Substitutions in a minibinder against a bacterial carboxymuconolactone decarboxylase family protein

How do you grip a surface that is part grease, part bare backbone and part charge? This site on a bacterial carboxymuconolactone decarboxylase family protein mixes a tryptophan, leucines and prolines with several glycines, an arginine and scattered aspartates. A binder has to cover the nonpolar groups without stranding polar ones away from water. All structures and binding effects described here are computed, and none has been measured.

Target sequence: MSEQQQKQPRIAPIDPAEADGKVAALFAAANDALGLVPNLFRSLAASPEALEAYLALDKLIAQGSFTPAEQQALKLYISQRNECSYCVAAHCWGGRGTGFDDAELARIRRGEASDPKLAALLNFAARVMETKGFVSDADLAAFRAAGYQDRHAADLCVILAQKTLSNYFNHINDTVLDLPPAPPL

Starting binder, 71 residues: QELISEFSPQERKYLRFFKKFLKKAVKNNGSPEKQERVFNYLLEYIKKHFGNSEVAVKILKEFYEDLISKQ

Structure prediction before any mutation:
């Protein structure tokens, strides 16, 4: 019998059956979209405002300048870099839904991509994270040369903020994964 | 329903997620080839990880066929 180590969340997840008000509405929307209420949402809802902020950022990111594939690739890479296995699993699924296969998902998790434009985007995101936004003139020039514009730089920062929120909260919470896990690298 | 007795709680949760995911992927990808790739990935996951995979494969195939018939 294998040793039983049960990961437990450190911030009690709200039972969807017991949710009310704003939280119940947000959980219902999640269940309609995904077929489940993510454990991330159940614990983050300890602050209804924090959950609402996360979902509002998600909605605005979807309306922004990046394609759906670029959005998922960025979320996946940032989450991998921040060592959030929960979000890596979620964004492997999201990336697969935009057309990436497992080989490409693995490349993205390493900060690479078969499409040179996407590779340049991930390189720039890596530089932003490494320097805390103090990228060089050369870094910015490479980003622009790949076809990215000022709006993309601003939208990248929104994605970084959203993923920092979920990546750090999942670390604080030890959030239990409720989706199929990402393949090993 | 009888599906509850066929699958573990986790398998039922994954199956609900797979159906929502597949529906969204079909809606968002007009290419039959991309739709089929997503569908086949889900089938292979089920075959590898579900205990009663034959029943789950049948359920997902019927669901997928219904989705693409409505395009």
């Amino acid at each position: 019998m294998s040793e039983q180590q049960q990961k437990q969340p450190r911030i009690a997840p709200i039972d969807p059956a017991e949710a009310d008000g704003k939280v119940a509405a947000l959980f219902a929307a999640a269940n309609d979209a995904l077929g489940l209420v993510p454990n991330l949402f159940r614990s983050l809802a300890a602050s209804p405002e924090a959950l609402e902020a996360y979902l509002a950022l998600d909605k605005l990111i979807a309306q922004g300048s990046f394609t759906p594939a670029e959005q998922q690739a960025l979320k996946l890479y940032i989450s991998q870099r921040n060592e959030c296995s929960y979000c890596v699993a979620a964004h492997c699924w999201g990336g697969r839904g935009t057309g990436f296969d497992d080989a490409e998902l693995a490349r993205i998790r390493r900060g690479e991509a078969s499409d040179p434009k996407l590779a340049a985007l991930l390189n720039f995101a890596a530089r932003v994270m490494e320097t805390k936004g103090f990228v060089s003139d050369a870094d910015l020039a490479a980003f622009r040369a790949a076809g990215y514009q000022d709006r993309h730089a601003a939208d990248l920062c929104v994605i970084l903020a959203q993923k920092t929120l979920s990546n750090y909260f999942n670390h604080i919470n030890d959030t239990v994964l409720d989706l199929p896990p990402a393949p090993p690298l | 329903q009888e599906l509850i007795s066929e699958f573990s709680p986790q398998e039922r949760k994954y199956l609900r997620f797979f159906k929502k995911f597949l529906k969204k992927a079909v809606k968002n990808n007009g290419s039959p080839e991309k739709q089929e790739r997503v569908f086949n990935y889900l089938l292979e996951y089920i075959k590898k990880h579900f205990g009663n995979s034959e029943v789950a494969v049948k359920i997902l195939k019927e669901f997928y066929e219904d989705l693409i018939s409505k395009q």

In the starting model, the binder's first helix lies against three stretches of the target: Asp32 to Leu36, Trp93 to Gly97, and the Leu179 and Pro180 loop. Its second helix adds contacts with target Trp93, Arg96, Gly99, Asp102 and Pro180. Each mutant is made from the best design so far and compared with it.

1. Y41A is predicted to be harmless, with no gain either. On the binder's second helix, Tyr41 touches target Trp93, Arg96 and Asp102 and hydrogen bonds to Arg96. Alanine keeps only a contact with Arg96. Binder Tyr45, however, now reaches target Trp93 and bonds to the Pro181 backbone, which may make up for the missing ring. The starting design stays.

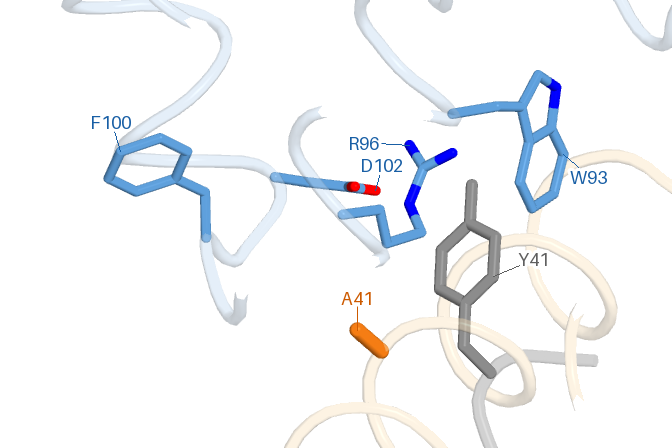
Y41A near target Trp93, Arg96 and Asp102, with the old side chain in gray, the new one in orange and target residues in blue. Dashes in these pictures mark polar contacts in a single prediction; only those that persist from model to model count as bonds in the text.

2. K20R scores about level with the starting design. Lys20, on the first helix, hydrogen bonds to the backbone of target Asp32 and lies along Asp32 to Gly35. Arginine keeps that bond and the contacts with Ala33 through Gly35. One long, positive hydrogen bond donor seems to serve as well as another, and lysine is retained.

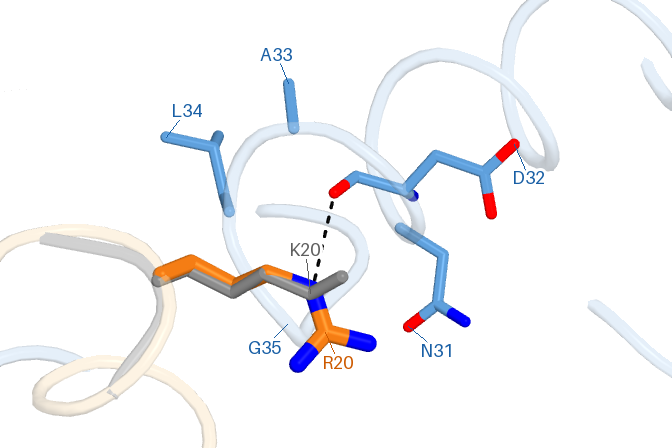
K20R beside target Asp32, Ala33, Leu34 and Gly35.

3. Y14A is predicted to diminish binding sharply. The first helix's Tyr14 covers target Leu179 and Pro180 and hydrogen bonds to the Leu179 backbone, while alanine makes no lasting contact. Aromatic rings sit well against proline and leucine, so uncovering this nonpolar loop is the likely cost. Tyrosine stays.

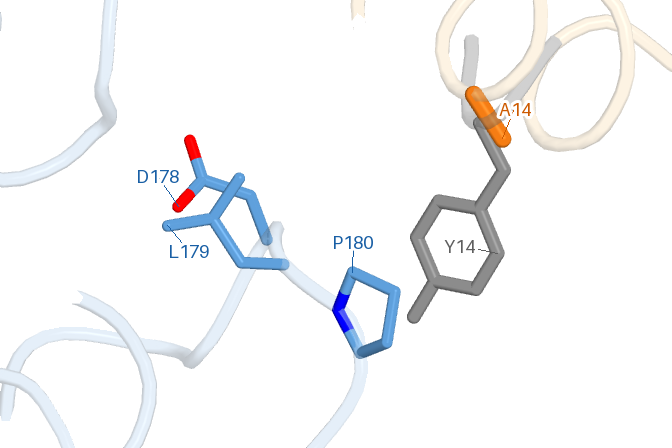
Y14A at the target loop of Asp178, Leu179 and Pro180.

4. K13L with Y14W is computed to be neutral. Binder Leu13 touches target Leu36, just as lysine does. Trp14 still covers target Leu179 and Pro180, with its hydrogen bond going to the backbone of Asp178 instead of Leu179. This suggests that another large aromatic can do tyrosine's job, although the two effects cannot be separated. Neither substitution is kept.

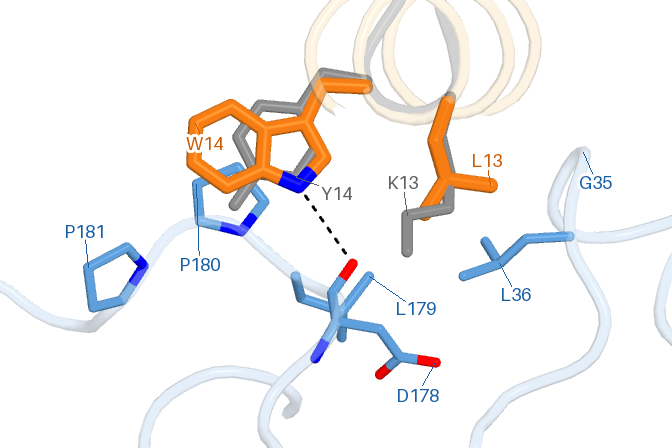
Y14W and K13L with target Leu36, Asp178, Leu179 and Pro180.

5. K20M is expected to leave affinity about where it is. Methionine cannot donate lysine's hydrogen bond to target Asp32 and touches only Leu34. Binder Asn29 also loses its bond to the target's Gly97 backbone. Lysine's bond evidently adds little, perhaps because water competes well for such partners. The best design so far is unchanged.

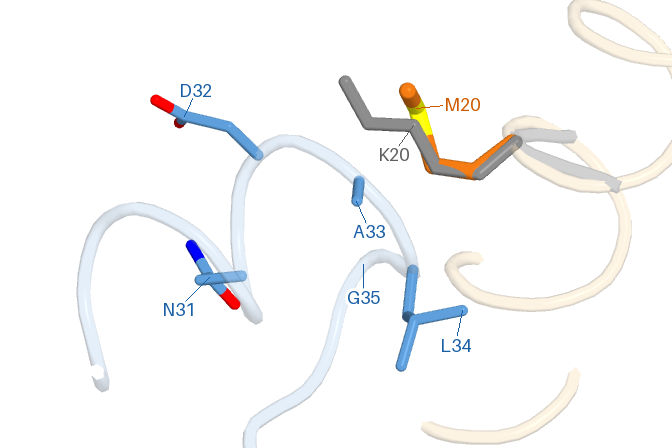
K20M alongside the target stretch from Asn31 to Gly35.

6. Y41E is computed to be unfavorable. Glutamate gives up tyrosine's contacts with target Trp93 and Arg96 and brings a negative charge close to target Asp101 and Asp102. Since alanine is tolerated here, repulsion is a better explanation than loss of the ring. The substitution is dropped.

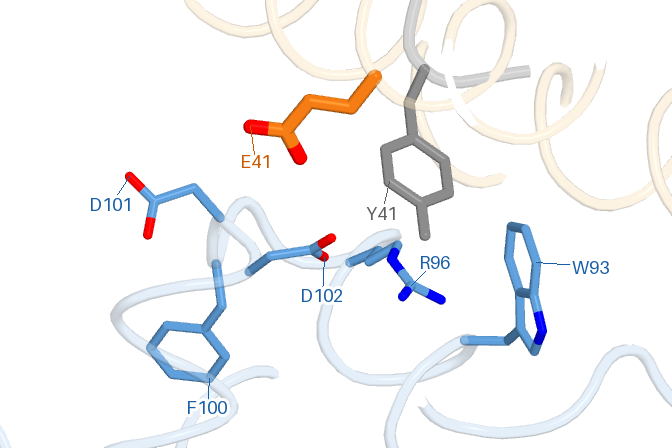
Y41E among target Trp93, Arg96, Asp101 and Asp102.

7. F18Y scores far below the best design so far. Phe18, on the first helix, bridges target Trp93 and Pro180. Tyrosine keeps only Trp93, and binder Tyr41 loses its own contact with that tryptophan. The added hydroxyl gains no hydrogen bond to the target, so it probably crowds a snug, nonpolar space. Phenylalanine stays.

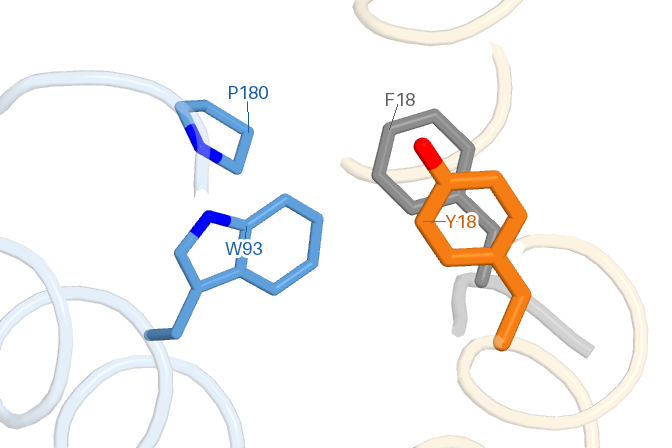
F18Y with target Trp93 and Pro180.

8. K24G is predicted to be harmless but no help. Neither lysine nor glycine at this first-helix position has a persistent contact with the target, so there is little at the interface to lose. Glycine usually destabilizes a helix, but no such penalty shows in the outcome. It is not adopted.

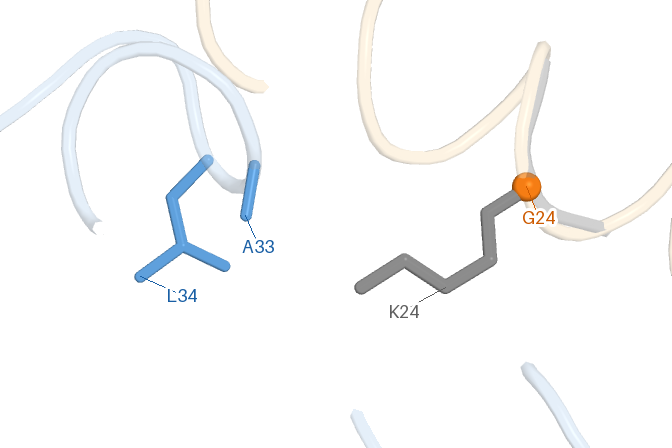
K24G near target Ala33 and Leu34.

9. Y14R with F17W is expected to reduce affinity. Binder Arg14 bonds to the target's Asp178 backbone and touches Pro180, but leaves Leu179. Trp17 keeps phenylalanine's contacts with target Trp93 and Leu179 and adds Leu36 and Pro180, while binder Phe18 loses Pro180. The missing aromatic at 14, crowding at 17, or both could be responsible. The pair is discarded.

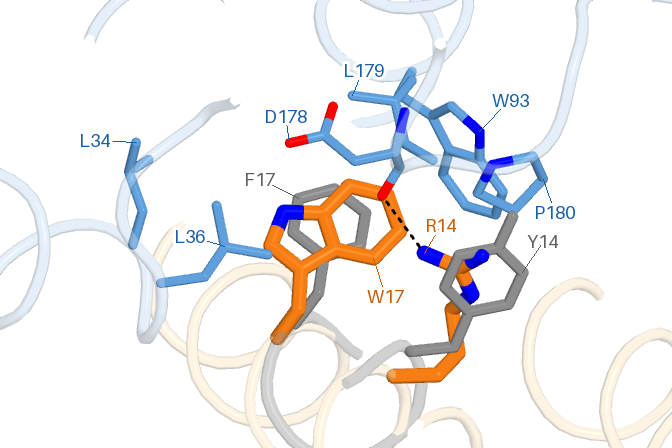
F17W and Y14R with target Leu36, Trp93, Asp178, Leu179 and Pro180.

10. K24F is predicted to boost binding. Where lysine makes no stable contact, phenylalanine lies over target Gly94, Gly97 and Thr98, and binder Ala25 also comes against Gly97. Glycines leave the surface of a helix open, so a flat ring can approach the backbone closely. That newly buried surface plausibly outweighs the contacts lost between binder Lys20 and target Asp32 and between binder Tyr41 and target Asp102. This mutant becomes the best design so far.

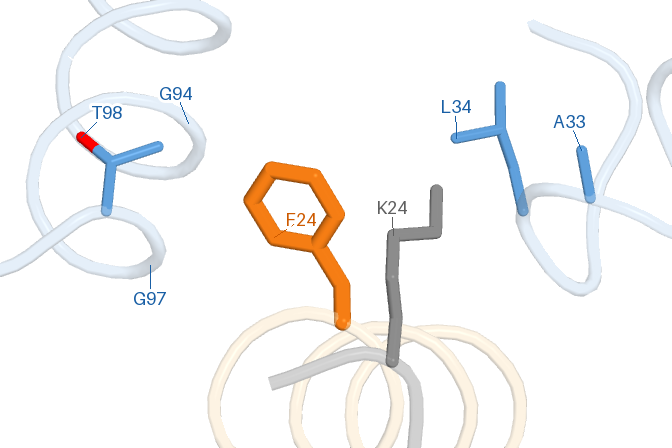
K24F with target Gly94, Gly97 and Thr98.

11. F39L, made on the Phe24 design, is predicted to be harmful. Neither side chain at this second-helix position stays in touch with the target, so the contacts do not explain the result. Phe39 may support the binder's own fold, but that is a guess. It remains in place.

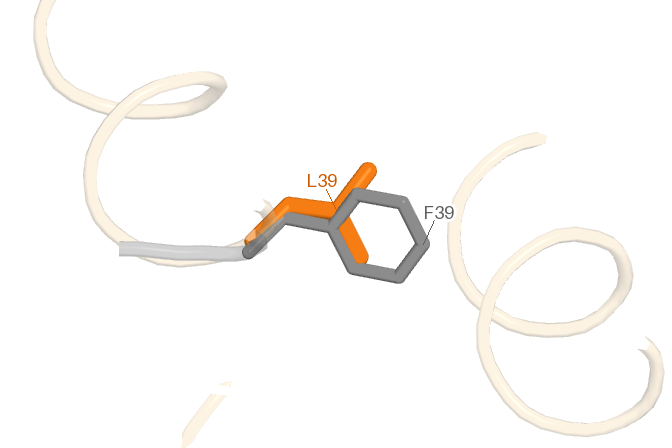
F39L, with no target residue close enough to be drawn.

12. A25S with V38N scores above the best design so far. On the second helix, Val38 only grazes target Arg96, whereas asparagine rests against it and hydrogen bonds to its backbone. On the first helix, Ser25 has a fainter contact with target Gly97 than alanine does. A short amide suits exposed backbone, which makes the new bond an appealing explanation, but neither substitution is tested alone. Both are carried forward with Phe24.

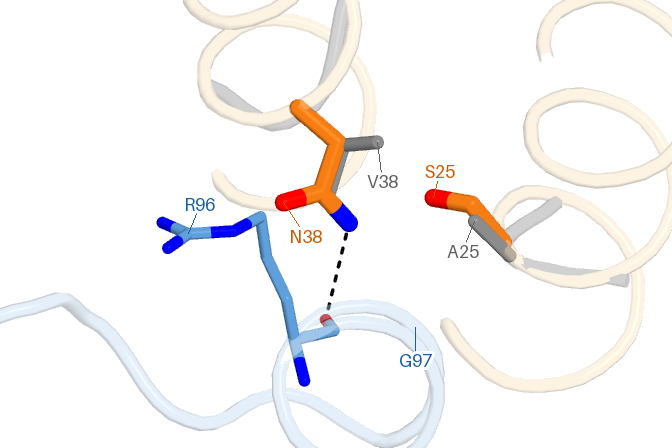
V38N and A25S next to target Arg96 and Gly97.

13. N29I is computed to make little difference. Asn29, in the binder's connecting loop, hydrogen bonds to the backbone of target Gly97. Isoleucine swaps that bond for nonpolar contact with Gly97, Thr98 and Gly99. The trade appears roughly even, and asparagine is retained.

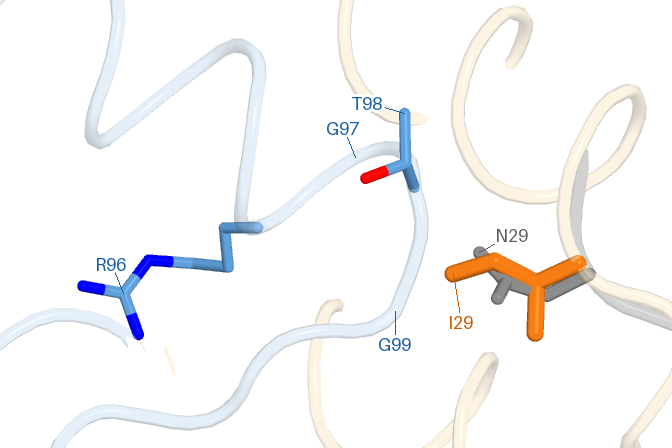
N29I by target Gly97, Thr98 and Gly99.

14. F21Y is predicted to diminish binding. The first helix's Phe21 nestles against target Trp93, Arg96 and Gly97, and tyrosine loses Arg96. Binder Asn29 and Asn38 also lose their hydrogen bonds to the target backbone. As at position 18, a hydroxyl seems to fit poorly beside Trp93, here perhaps nudging the neighbors out of place. Phe21 stays.

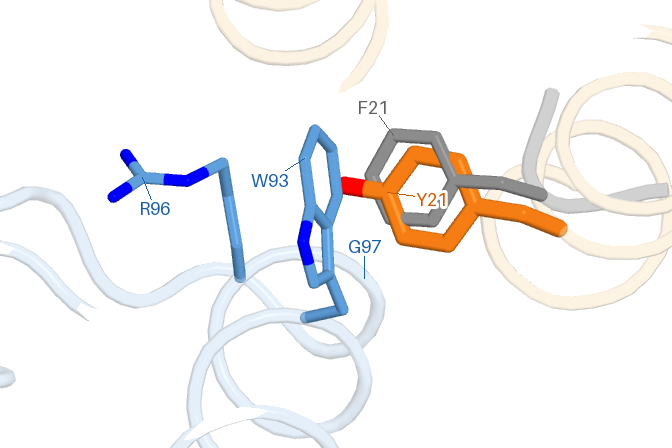
F21Y against target Trp93, Arg96 and Gly97.

15. F24Q with R37D is computed to be strongly unfavorable. Binder Phe24 now covers target Gly97 and Thr98, but glutamine just brushes Gly97. On the second helix, Arg37 bonds to the target's Gly99 backbone and touches Asp101, and aspartate does neither. A new salt bridge from binder Lys13 to target Asp178 does not rescue the mutant. Removing the ring and reversing a charge near an acidic loop could both contribute, in unknown shares. Neither is kept.

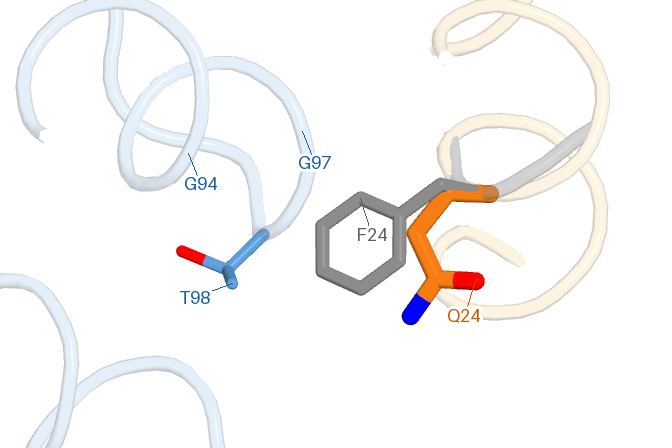
F24Q near target Gly94, Gly97 and Thr98.

16. S25W is expected to reduce affinity severely. Binder Ser25 hardly meets target Gly97, while tryptophan reaches Trp93, Arg96 and Gly97. Those are the residues that binder Phe21 already covers, and Phe21 now loses Gly97 as binder Phe24 loses Thr98. The bulky indole probably wedges its neighbors away from the target, despite making more contacts itself. Serine is retained.

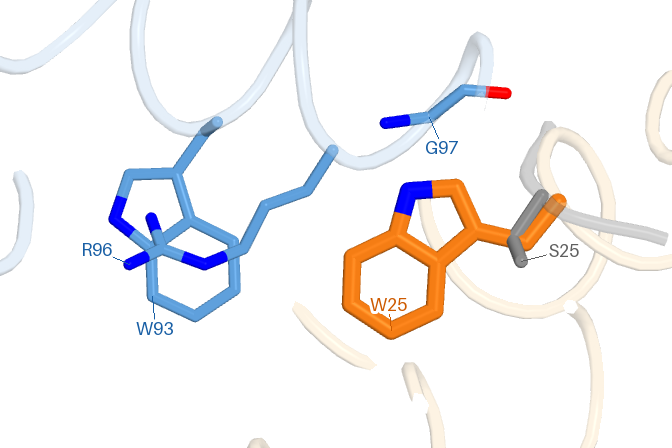
S25W with target Trp93, Arg96 and Gly97.

17. Y41W scores below the best design so far. Tryptophan keeps the contacts with target Trp93 and Arg96 but lacks tyrosine's hydrogen bond to Arg96. Alanine also lacks that bond and is harmless in the starting design, so excess bulk is the likelier cause. In keeping with that, binder Arg37 loses contact with target Asp101, and binder Asn38 no longer rests against target Arg96. Tyrosine stays.

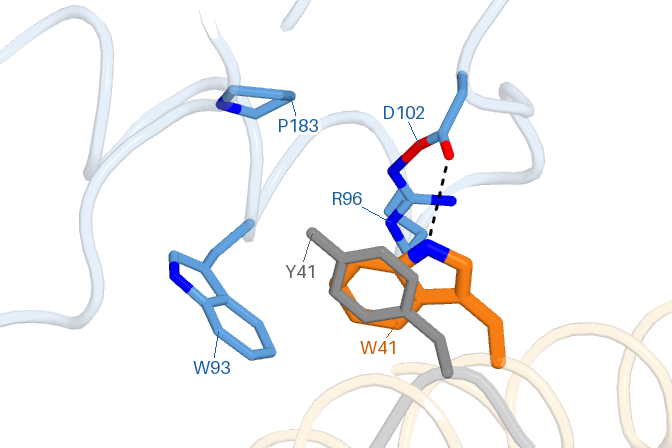
Y41W among target Trp93, Arg96, Asp102 and Pro183.

The overall best is mutant 12, which carries K24F, A25S and V38N. It is predicted to bind better than the starting design, and its interface is modelled with confidence.

Final binder: QELISEFSPQERKYLRFFKKFLKFSVKNNGSPEKQERNFNYLLEYIKKHFGNSEVAVKILKEFYEDLISKQ

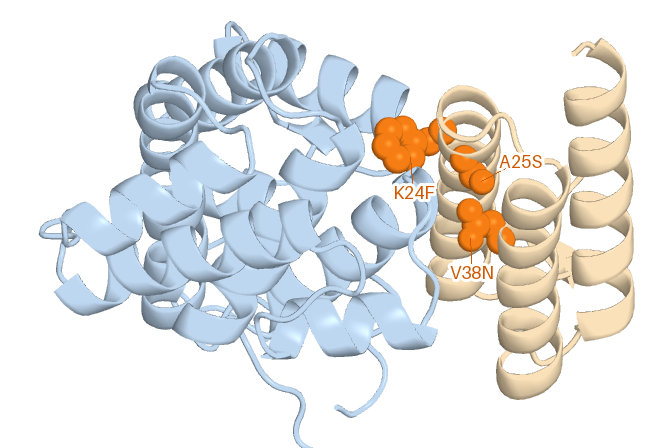
The whole final complex, with the target in pale blue, the binder in pale orange and the side chains that differ from the start as orange spheres.

For this target, the predictions favor a row of aromatics along the binder's first helix. Position 14 wants a large ring over target Leu179 and Pro180: tyrosine, or possibly tryptophan. Positions 18 and 21 prefer phenylalanine against target Trp93, which binder Phe17 also touches. Phenylalanine at 24 extends the row over target Gly97 and Thr98 and is the one substitution with a predicted gain on its own.

Beside that row, the models favor a small residue at binder position 25 and polar side chains that reach the target backbone: Asn38 to Arg96 and Arg37 to Gly99. Support for those two comes only from paired substitutions. Binder positions 20 and 29 are more forgiving, and Phe39 is worth keeping although it sits outside the interface.

The predictions argue against stripping the ring from binder position 14, adding a hydroxyl at 18 or 21, and putting tryptophan at 25 or 41. They also disfavor negative charge facing target Asp101 and Asp102, most clearly at binder position 41.